The target was a HutD family protein from an unclassified Flavobacterium.

Target sequence: MKIHIISLEQLKPNLWAGGSTYQYYLYPSNSSYAEKDFLFRISSATIEQSPSVFTQFQGYTRYLSMLDNTLDVTINESAQHFEKQQIFLFDSNDTVVSTSLGTDFNWMIHKSIKQHHLEITKQSQQSNNPFILLFALEAVEIAIQEQIYNLEKSSCIVIENPEKTTLRLNFDTSLIFMTLTI

Starting minibinder: MSEEEEKREEEIEEIEFALEILAEMQALAKYLQKRGEEKKAKIVLRKMKGLVKWVREQSKDLGIPLN

Predicted starting complex, target first:
């Protein structure tokens, strides 16, 4: 079992015309976003221009949440609205434009991964998934089994659990809880 | 300013104007939906989809990254 802790301060953003993107985690580690040969990716973007047109590519499921603002999007031929920290689930090949400004959270998952879950919750969790991921919406104390982790806002924990050990997770405030099965 | 720089600036300006149009079209589609005019809203949304595809194609040609 490996536990990775990634804080925002450790990251250099990729700059683009409408904002900046911080890559928290990319799996496998020898893959790249540009090559689209990764299985899953965790990122956060700061959107500074409205509107913004999303990249469109094949083969991924996307979870997106605005962390500090509402989300107004047009996806294909549908206008949708999400409140702060509500989840927008869509396909990487959808045609998407957003008029929202602010900071978002992105989880991209290759469609070969059949089982994945994301929820924003403060409820204790129990999981034996080979990947368990946590993103701190606010400063949070996280207990994984008997180990205590104090995360700052916008920090991420990635647990590689290849032996599928059942882990108990407790946290004192809401965070983004994620699991996937390879 | 070189001819190449002028052409690039004009292309960027066209993309920026298309983005302004997209913002107005999204606002119009939301307004029409609130009024229960779903057929009209759908026409607007269909036209937006075409313009978004155009913006992506033009940005790829200019090397301008999008979200």
């Amino acid at each position: 079992m490996k536990i990775h802790i990634i804080s925002l301060e450790q990251l250099k953003p990729n700059l683009w015309a409408g904002g900046s993107t911080y890559q928290y985690y990319l799996y496998p580690s020898n893959s790249s976003y540009a090559e689209k040969d990764f299985l899953f990716r965790i990122s956060s973007a700061t959107i500074e221009q409205s509107p913004s047109v999303f990249t469109q590519f094949q083969g991924y499921t996307r979870y997106l949440s605005m962390l500090d603002n509402t989300l107004d999007v047009t996806i294909n031929e549908s206008a949708q609205h999400f409140e702060k920290q509500q989840i927008f689930l869509f396909d990487s090949n959808d045609t998407v434009v957003s008029t929202s400004l602010g900071t978002d959270f992105n989880w991209m998952i290759h469609k070969s991964i059949k089982q994945h879950h994301l929820e924003i919750t403060k409820q204790s969790q129990q999981s034996n998934n080979p990947f368990i991921l946590l993103f701190a919406l606010e400063a949070v104390e996280i207990a994984i089994q008997e180990q205590i982790y104090n995360l700052e806002k916008s920090s991420c924990i990635v647990i590689e659990n290849p032996e599928k050990t059942t882990l108990r997770l407790n946290f004192d405030t809401s965070l983004i809880f994620m699991t996937l099965t390879i | 300013m070189s001819e190449e720089e002028e052409k690039r600036e004009e292309e960027i300006e066209e993309i920026e104007f298309a983005l302004e149009i997209l913002a107005e079209m999204q606002a119009l589609a939301k307004y029409l939906q609130k009024r229960g005019e779903e057929k009209k809203a759908k026409i607007v949304l269909r036209k937006m989809k075409g313009l978004v595809k155009w913006v992506r194609e033009q940005s790829k040609d200019l090397g301008i990254p999008l979200n």

Every structure and every effect on binding described here was computed, and none was measured.

## Variant 1: K42->E

With K42->E applied, binding to the target was predicted to be sharply reduced. K42, in the binder's second helix, had made no steady contact with the target, and with glutamate there the binder could not be placed with any confidence. So the contacts offer no explanation. One possibility is that reversing the charge was unwelcome near the target's acidic E77. We kept the starting sequence as our working design.

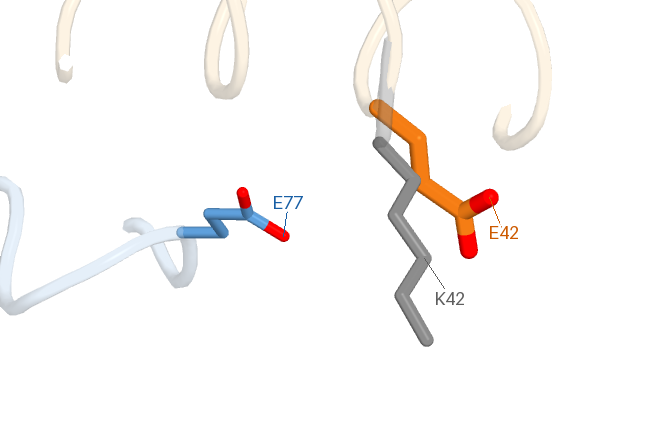
K42->E is shown with target E77, with the old side chain in gray, the new one in orange and the target's residues in blue. These views use one predicted model apiece and draw its polar contacts as dashes; the text goes by what most predictions agree on, which may be fewer bonds.

## Variant 2: L66->F

Applied to the working design, L66->F was binding-neutral in the prediction. L66, in the loop that forms the binder's tail, rested against target V53. Phenylalanine kept that contact, reached target T55 and made a backbone hydrogen bond to it, but the neighboring binder residue, N67, came away from target F54. The gain and the loss may simply have cancelled, and leucine stayed.

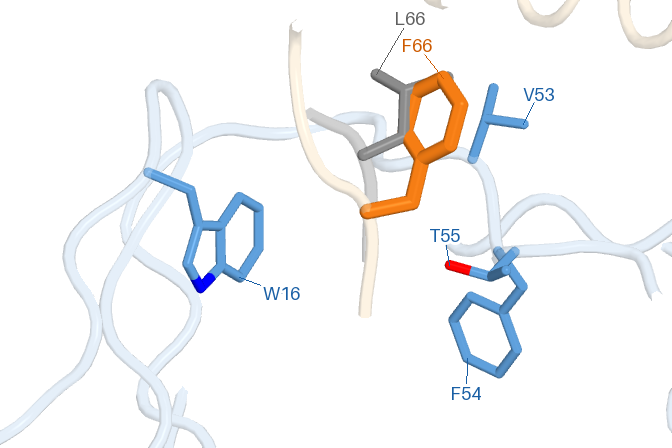
L66->F is shown with target W16, V53, F54 and T55.

## Variant 3: N67->K

The computed outcome of N67->K was a large gain in binding. This was the binder's last residue. As asparagine, it already lay against target W16, I47 and F54 and hydrogen-bonded to T55 through the backbone. Lysine kept all of that and added a salt bridge with target D104, a contact with S52 and a backbone-to-backbone hydrogen bond with V53.

Why might lysine have suited this spot? Its long hydrocarbon stem can lie along nonpolar groups while its charged tip reaches an acid. The tail also gained a backbone hydrogen bond from binder P65 to target A17, although binder A23 and L66 lost their contacts with target P51 and V53, respectively. K67 entered the working design.

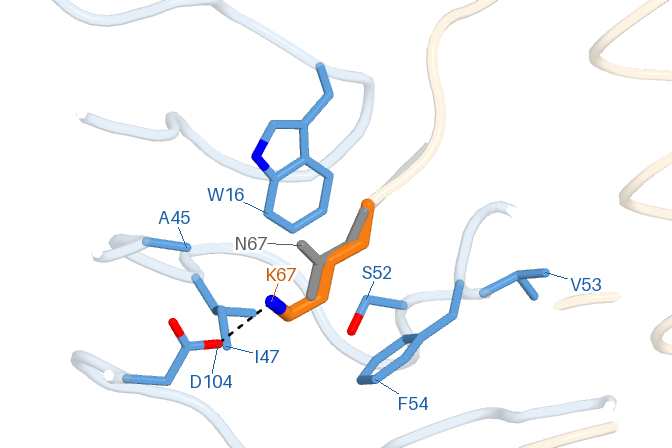
N67->K is shown with target W16, A45, I47, S52, V53, F54 and D104.

## Variant 4: K30->F

Next came K30->F, in the first helix, and predicted binding improved. The lysine had formed a salt bridge with target D72. Phenylalanine gave that up and laid its ring against target D72, A79 and Q80. An exposed salt bridge competes with water and is often worth little, so covering this patch with a ring was plausibly the better bargain.

Nearby, binder Q26 gained hydrogen bonds to the backbone of target D72 and T74, and A23 returned to target P51. In the second helix, K49 let go of target E77, and V52 of target V53 and V97. We carried F30 forward.

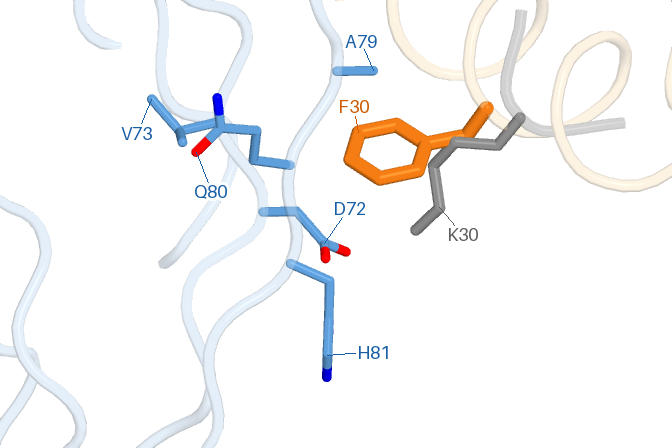
K30->F is shown with target D72, V73, A79, Q80 and H81.

## Variant 5: L45->H and R46->L

When the binder underwent L45->H and R46->L together, its complex with the target was expected to form far less readily. In the second helix, L45 had covered target T74, E77 and S78, while R46 made a salt bridge with E77. The more polar histidine no longer reached T74, and leucine at 46 could touch E77 but could not pair with its charge. Binder K49 also lost target T95. Either substitution could have done the damage, and neither was kept.

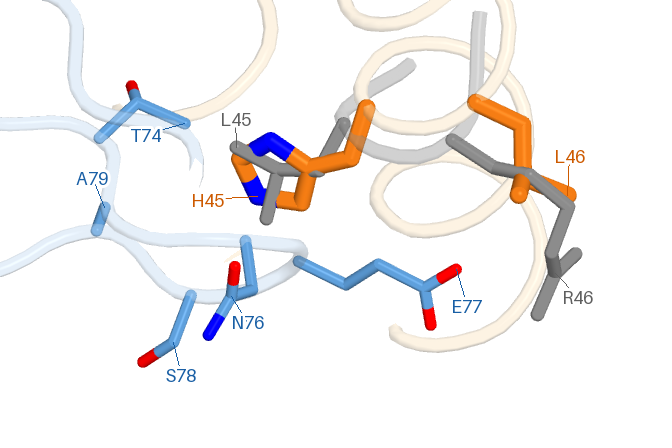
L45->H and R46->L are shown with target T74, N76, E77, S78 and A79.

## Variant 6: F30->Y

Predicted binding after F30->Y was much worse than that of the working design. Phenylalanine had sat against target D72, A79 and Q80, whereas tyrosine held on to A79 alone. The salt bridge from binder R46 to target E77 disappeared too, as did the contact from K49 to target T95. The two rings differ only by a hydroxyl, which suggests that this group lacked room or a hydrogen-bonding partner and displaced the ring. F30 remained.

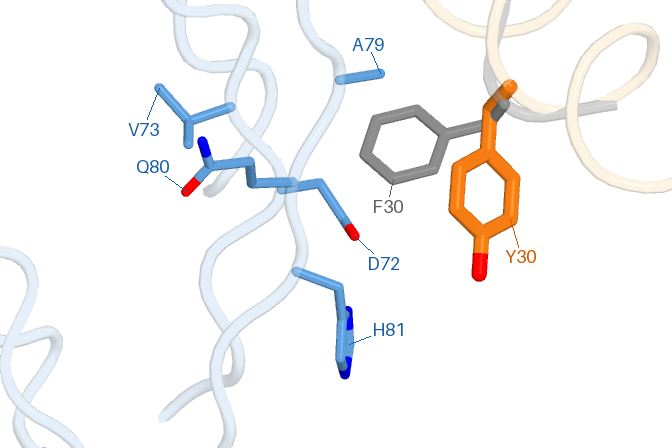
F30->Y is shown with target D72, V73, A79, Q80 and H81.

## Variant 7: K49->Q

With K49->Q applied, binding was presumably maintained. The lysine, in the second helix, had leaned on target T95, and glutamine did the same while also touching target N76. Both side chains are long and polar, and the positive charge apparently contributed little here. With no clear gain, the working design kept K49.

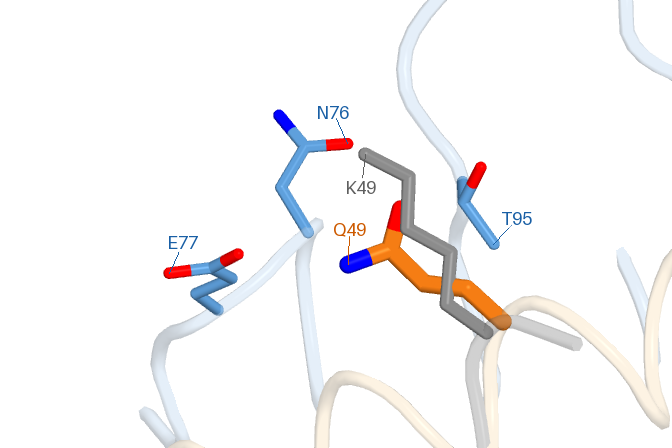
K49->Q is shown with target N76, E77 and T95.

## Variant 8: L45->Y

Applied to the working design, L45->Y strongly disfavored binding in the model. Tyrosine touched the same target residues as leucine had: T74, E77 and S78. The differences appeared over on the first helix, where Q26 lost its hydrogen bond to the backbone of target D72 and its packing against T74 and T99. The bulkier ring may have altered how the helices sat on the target, though the contacts at position 45 itself do not account for the result. We stayed with leucine.

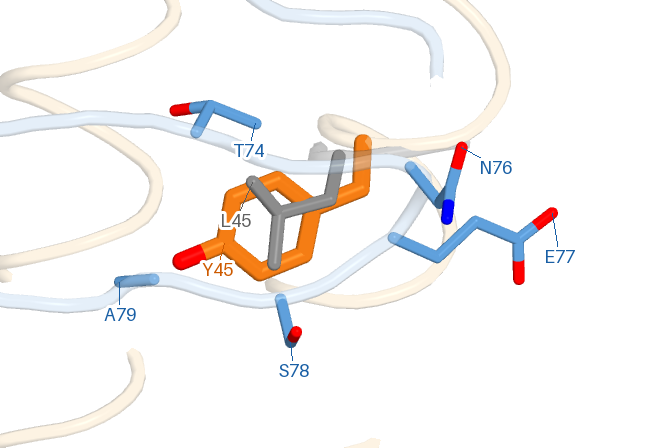
L45->Y is shown with target T74, N76, E77, S78 and A79.

## Variant 9: L19->F and K49->S

The predicted outcome of L19->F with K49->S was no real change in binding. In the first helix, L19 had touched target P51, and phenylalanine extended that contact to V53. Meanwhile, the short serine at 49 gave up target T95 and only grazed E77. Perhaps a gain at one site offset a loss at the other, or perhaps neither mattered much. The pair was not carried forward.

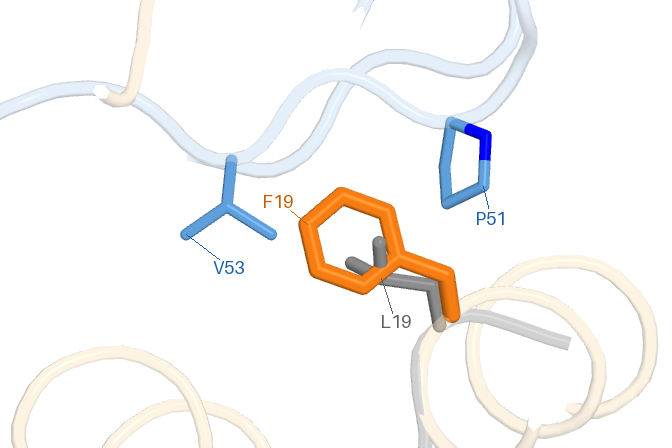
L19->F is shown with target P51 and V53.

## Variant 10: A23->S and V55->T

Then came A23->S together with V55->T, and computed binding worsened markedly. Serine in the first helix still met target P51, as alanine had. V55, in the second helix, had only brushed target V53, and threonine made no lasting contact. Binder R46 also lost its salt bridge with target E77.

Each substitution put a hydroxyl into a small nonpolar side chain, and both new residues are poorer helix formers than those they replaced. Either effect might have contributed, but we cannot tell which position was responsible. Both substitutions were dropped.

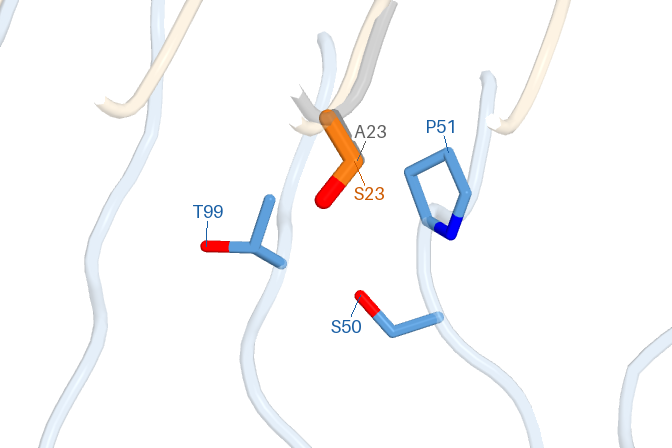
A23->S is shown with target S50, P51 and T99.

## Variant 11: L66->F

When the binder underwent L66->F again, now with K67 and F30 in place, the complex was predicted to form far less readily. Phenylalanine touched target V53 just as leucine did, but its neighbors suffered. Binder P65 lost its backbone hydrogen bond with target A17. K67 lost its contact with target S52 and its backbone bond with V53, and came close to the like charge of target R62.

Remember that this substitution had been neutral beside N67. It seems that the ring disturbed the very tail arrangement that lysine had brought, so a substitution's effect can depend on its neighbors. L66 stayed.

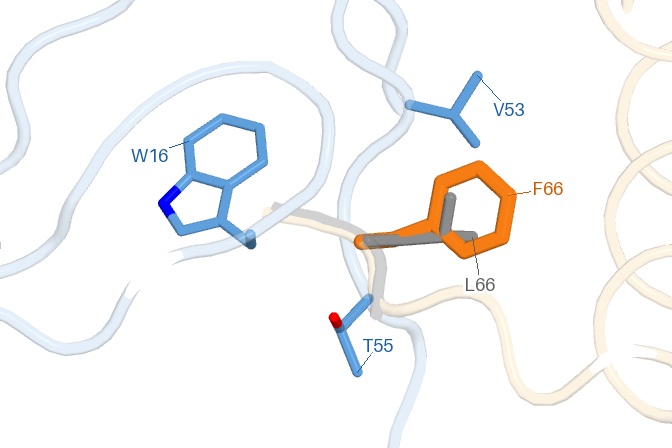
L66->F is shown with target W16, V53 and T55.

## Variant 12: L19->M and P65->K

Modelled binding after L19->M and P65->K was better than that of the working design. The flexible, nonpolar methionine kept leucine's contact with target P51 and also reached V53. In the tail, lysine did what proline had done, lying against target W16 and hydrogen-bonding to A17, backbone to backbone.

It is tempting to credit methionine, but phenylalanine had reached V53 too, in a variant with no net gain. Replacing the rigid proline may also have relaxed the tail. The two substitutions were not tested apart, and both joined the working design.

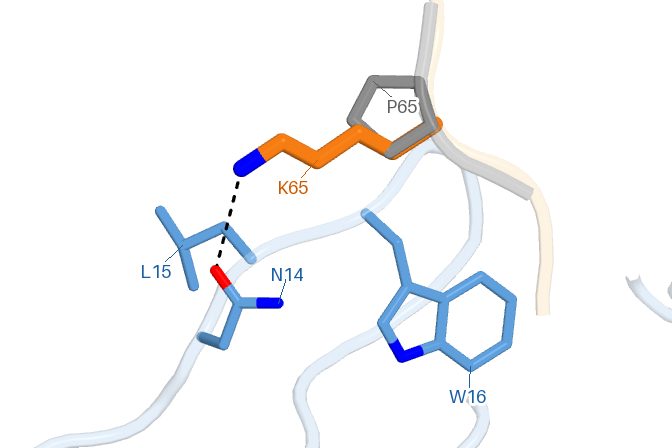
P65->K is shown with target N14, L15 and W16.

## Variant 13: L22->R and M48->L

With L22->R and M48->L applied, predicted binding was greatly reduced. L22, in the first helix, had been in faint contact with target V53, and M48, in the second, had rested on target T74. The variant gave no reliable bound structure, so there were no new contacts to compare. A charge beside a nonpolar patch could have been costly, as could a branched side chain in place of a flexible one, but these are guesses. Neither substitution was retained.

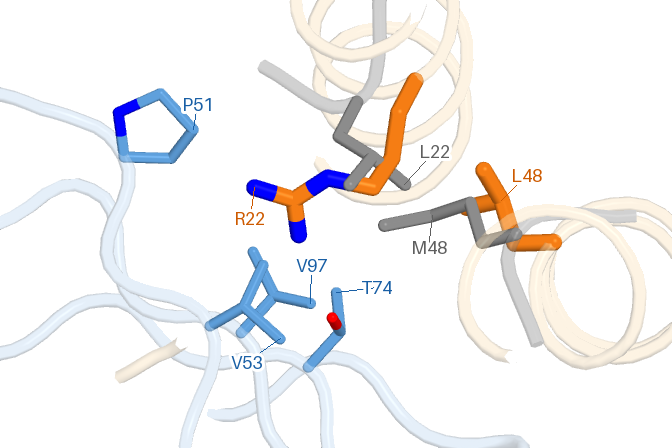
L22->R and M48->L are shown with target P51, V53, T74 and V97, with the variant overlaid on the earlier design's pose.

## Variant 14: Q26->S

Applied to the working design, Q26->S was predicted to favor binding. Glutamine had been busy: it hydrogen-bonded to the backbone of target D72 and T74 and to the side chains of T74 and T99, and it pressed against V73, T74 and T99. Serine made only glancing contact with T74 and T99. Elsewhere, binder M48 gained target V97, and R56 moved its hydrogen bond from the side chain of target Q56 to the backbone.

The contacts at position 26 do not explain the gain. Possibly the smaller residue let the helices settle more comfortably, and glutamine's hydrogen bonds had barely repaid the cost of shedding water. S26 was carried forward.

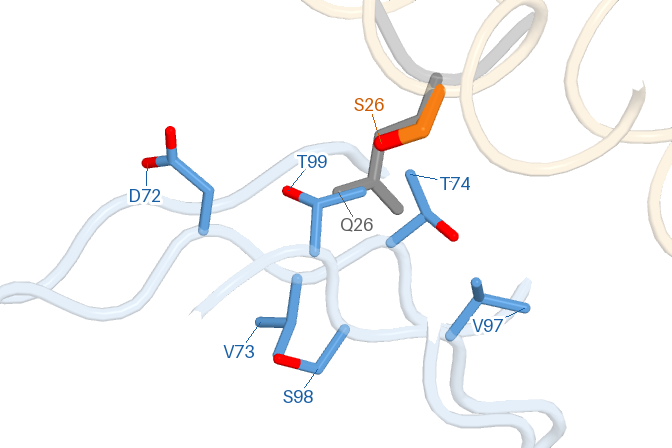
Q26->S is shown with target D72, V73, T74, V97, S98 and T99.

## Variant 15: K49->R

The computed outcome of K49->R was essentially no change in binding. Lysine had been touching target N76 and T95. Arginine kept T95 and exchanged N76 for a salt bridge with target E77. Binder R46 already paired with that acid, so another positive partner may have added little. K49 stayed.

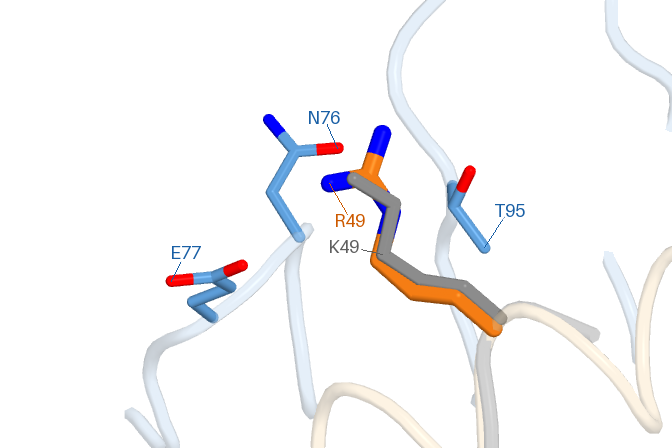
K49->R is shown with target N76, E77 and T95.

## The final design

The best design overall came from variant 14 and carried L19->M, Q26->S, K30->F, P65->K and N67->K. It was predicted to bind far better than the starting minibinder, with a confidently modelled interface.

Final sequence: MSEEEEKREEEIEEIEFAMEILAEMSALAFYLQKRGEEKKAKIVLRKMKGLVKWVREQSKDLGIKLK

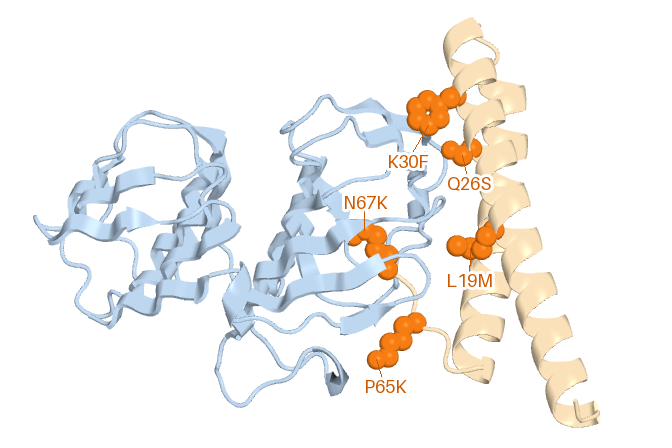
The whole final complex is shown with the target in pale blue, the binder in pale orange and the side chains that differ from the start as orange spheres.

So what did this target want from a binder? Above all, the predictions favored a tail ending in lysine at 67, with its stem against target W16, I47 and F54, its charge paired with D104 and its backbone bonded to V53 and T55. Beside that lysine, they preferred leucine to phenylalanine at 66. Lysine at 65 lay on target W16 and was favored jointly with methionine at 19.

On the first helix, the predictions favored nonpolar M19 and A23 over target P51, a small serine at 26, and phenylalanine at 30, which finally covered target D72, V73 and A79 through H81. On the second, they supported keeping L45 and M48 against target T74, and R46 paired with E77. Position 49 was forgiving, accepting lysine, glutamine or arginine.

The predictions disfavored tyrosine at 30 or 45 and glutamate at 42. They also disfavored three pairs whose members were never separated: H45 with L46, S23 with T55, and R22 with L48. More hydrogen bonds or salt bridges did not guarantee better predicted binding, and the fit of each side chain among its neighbors appeared to matter more.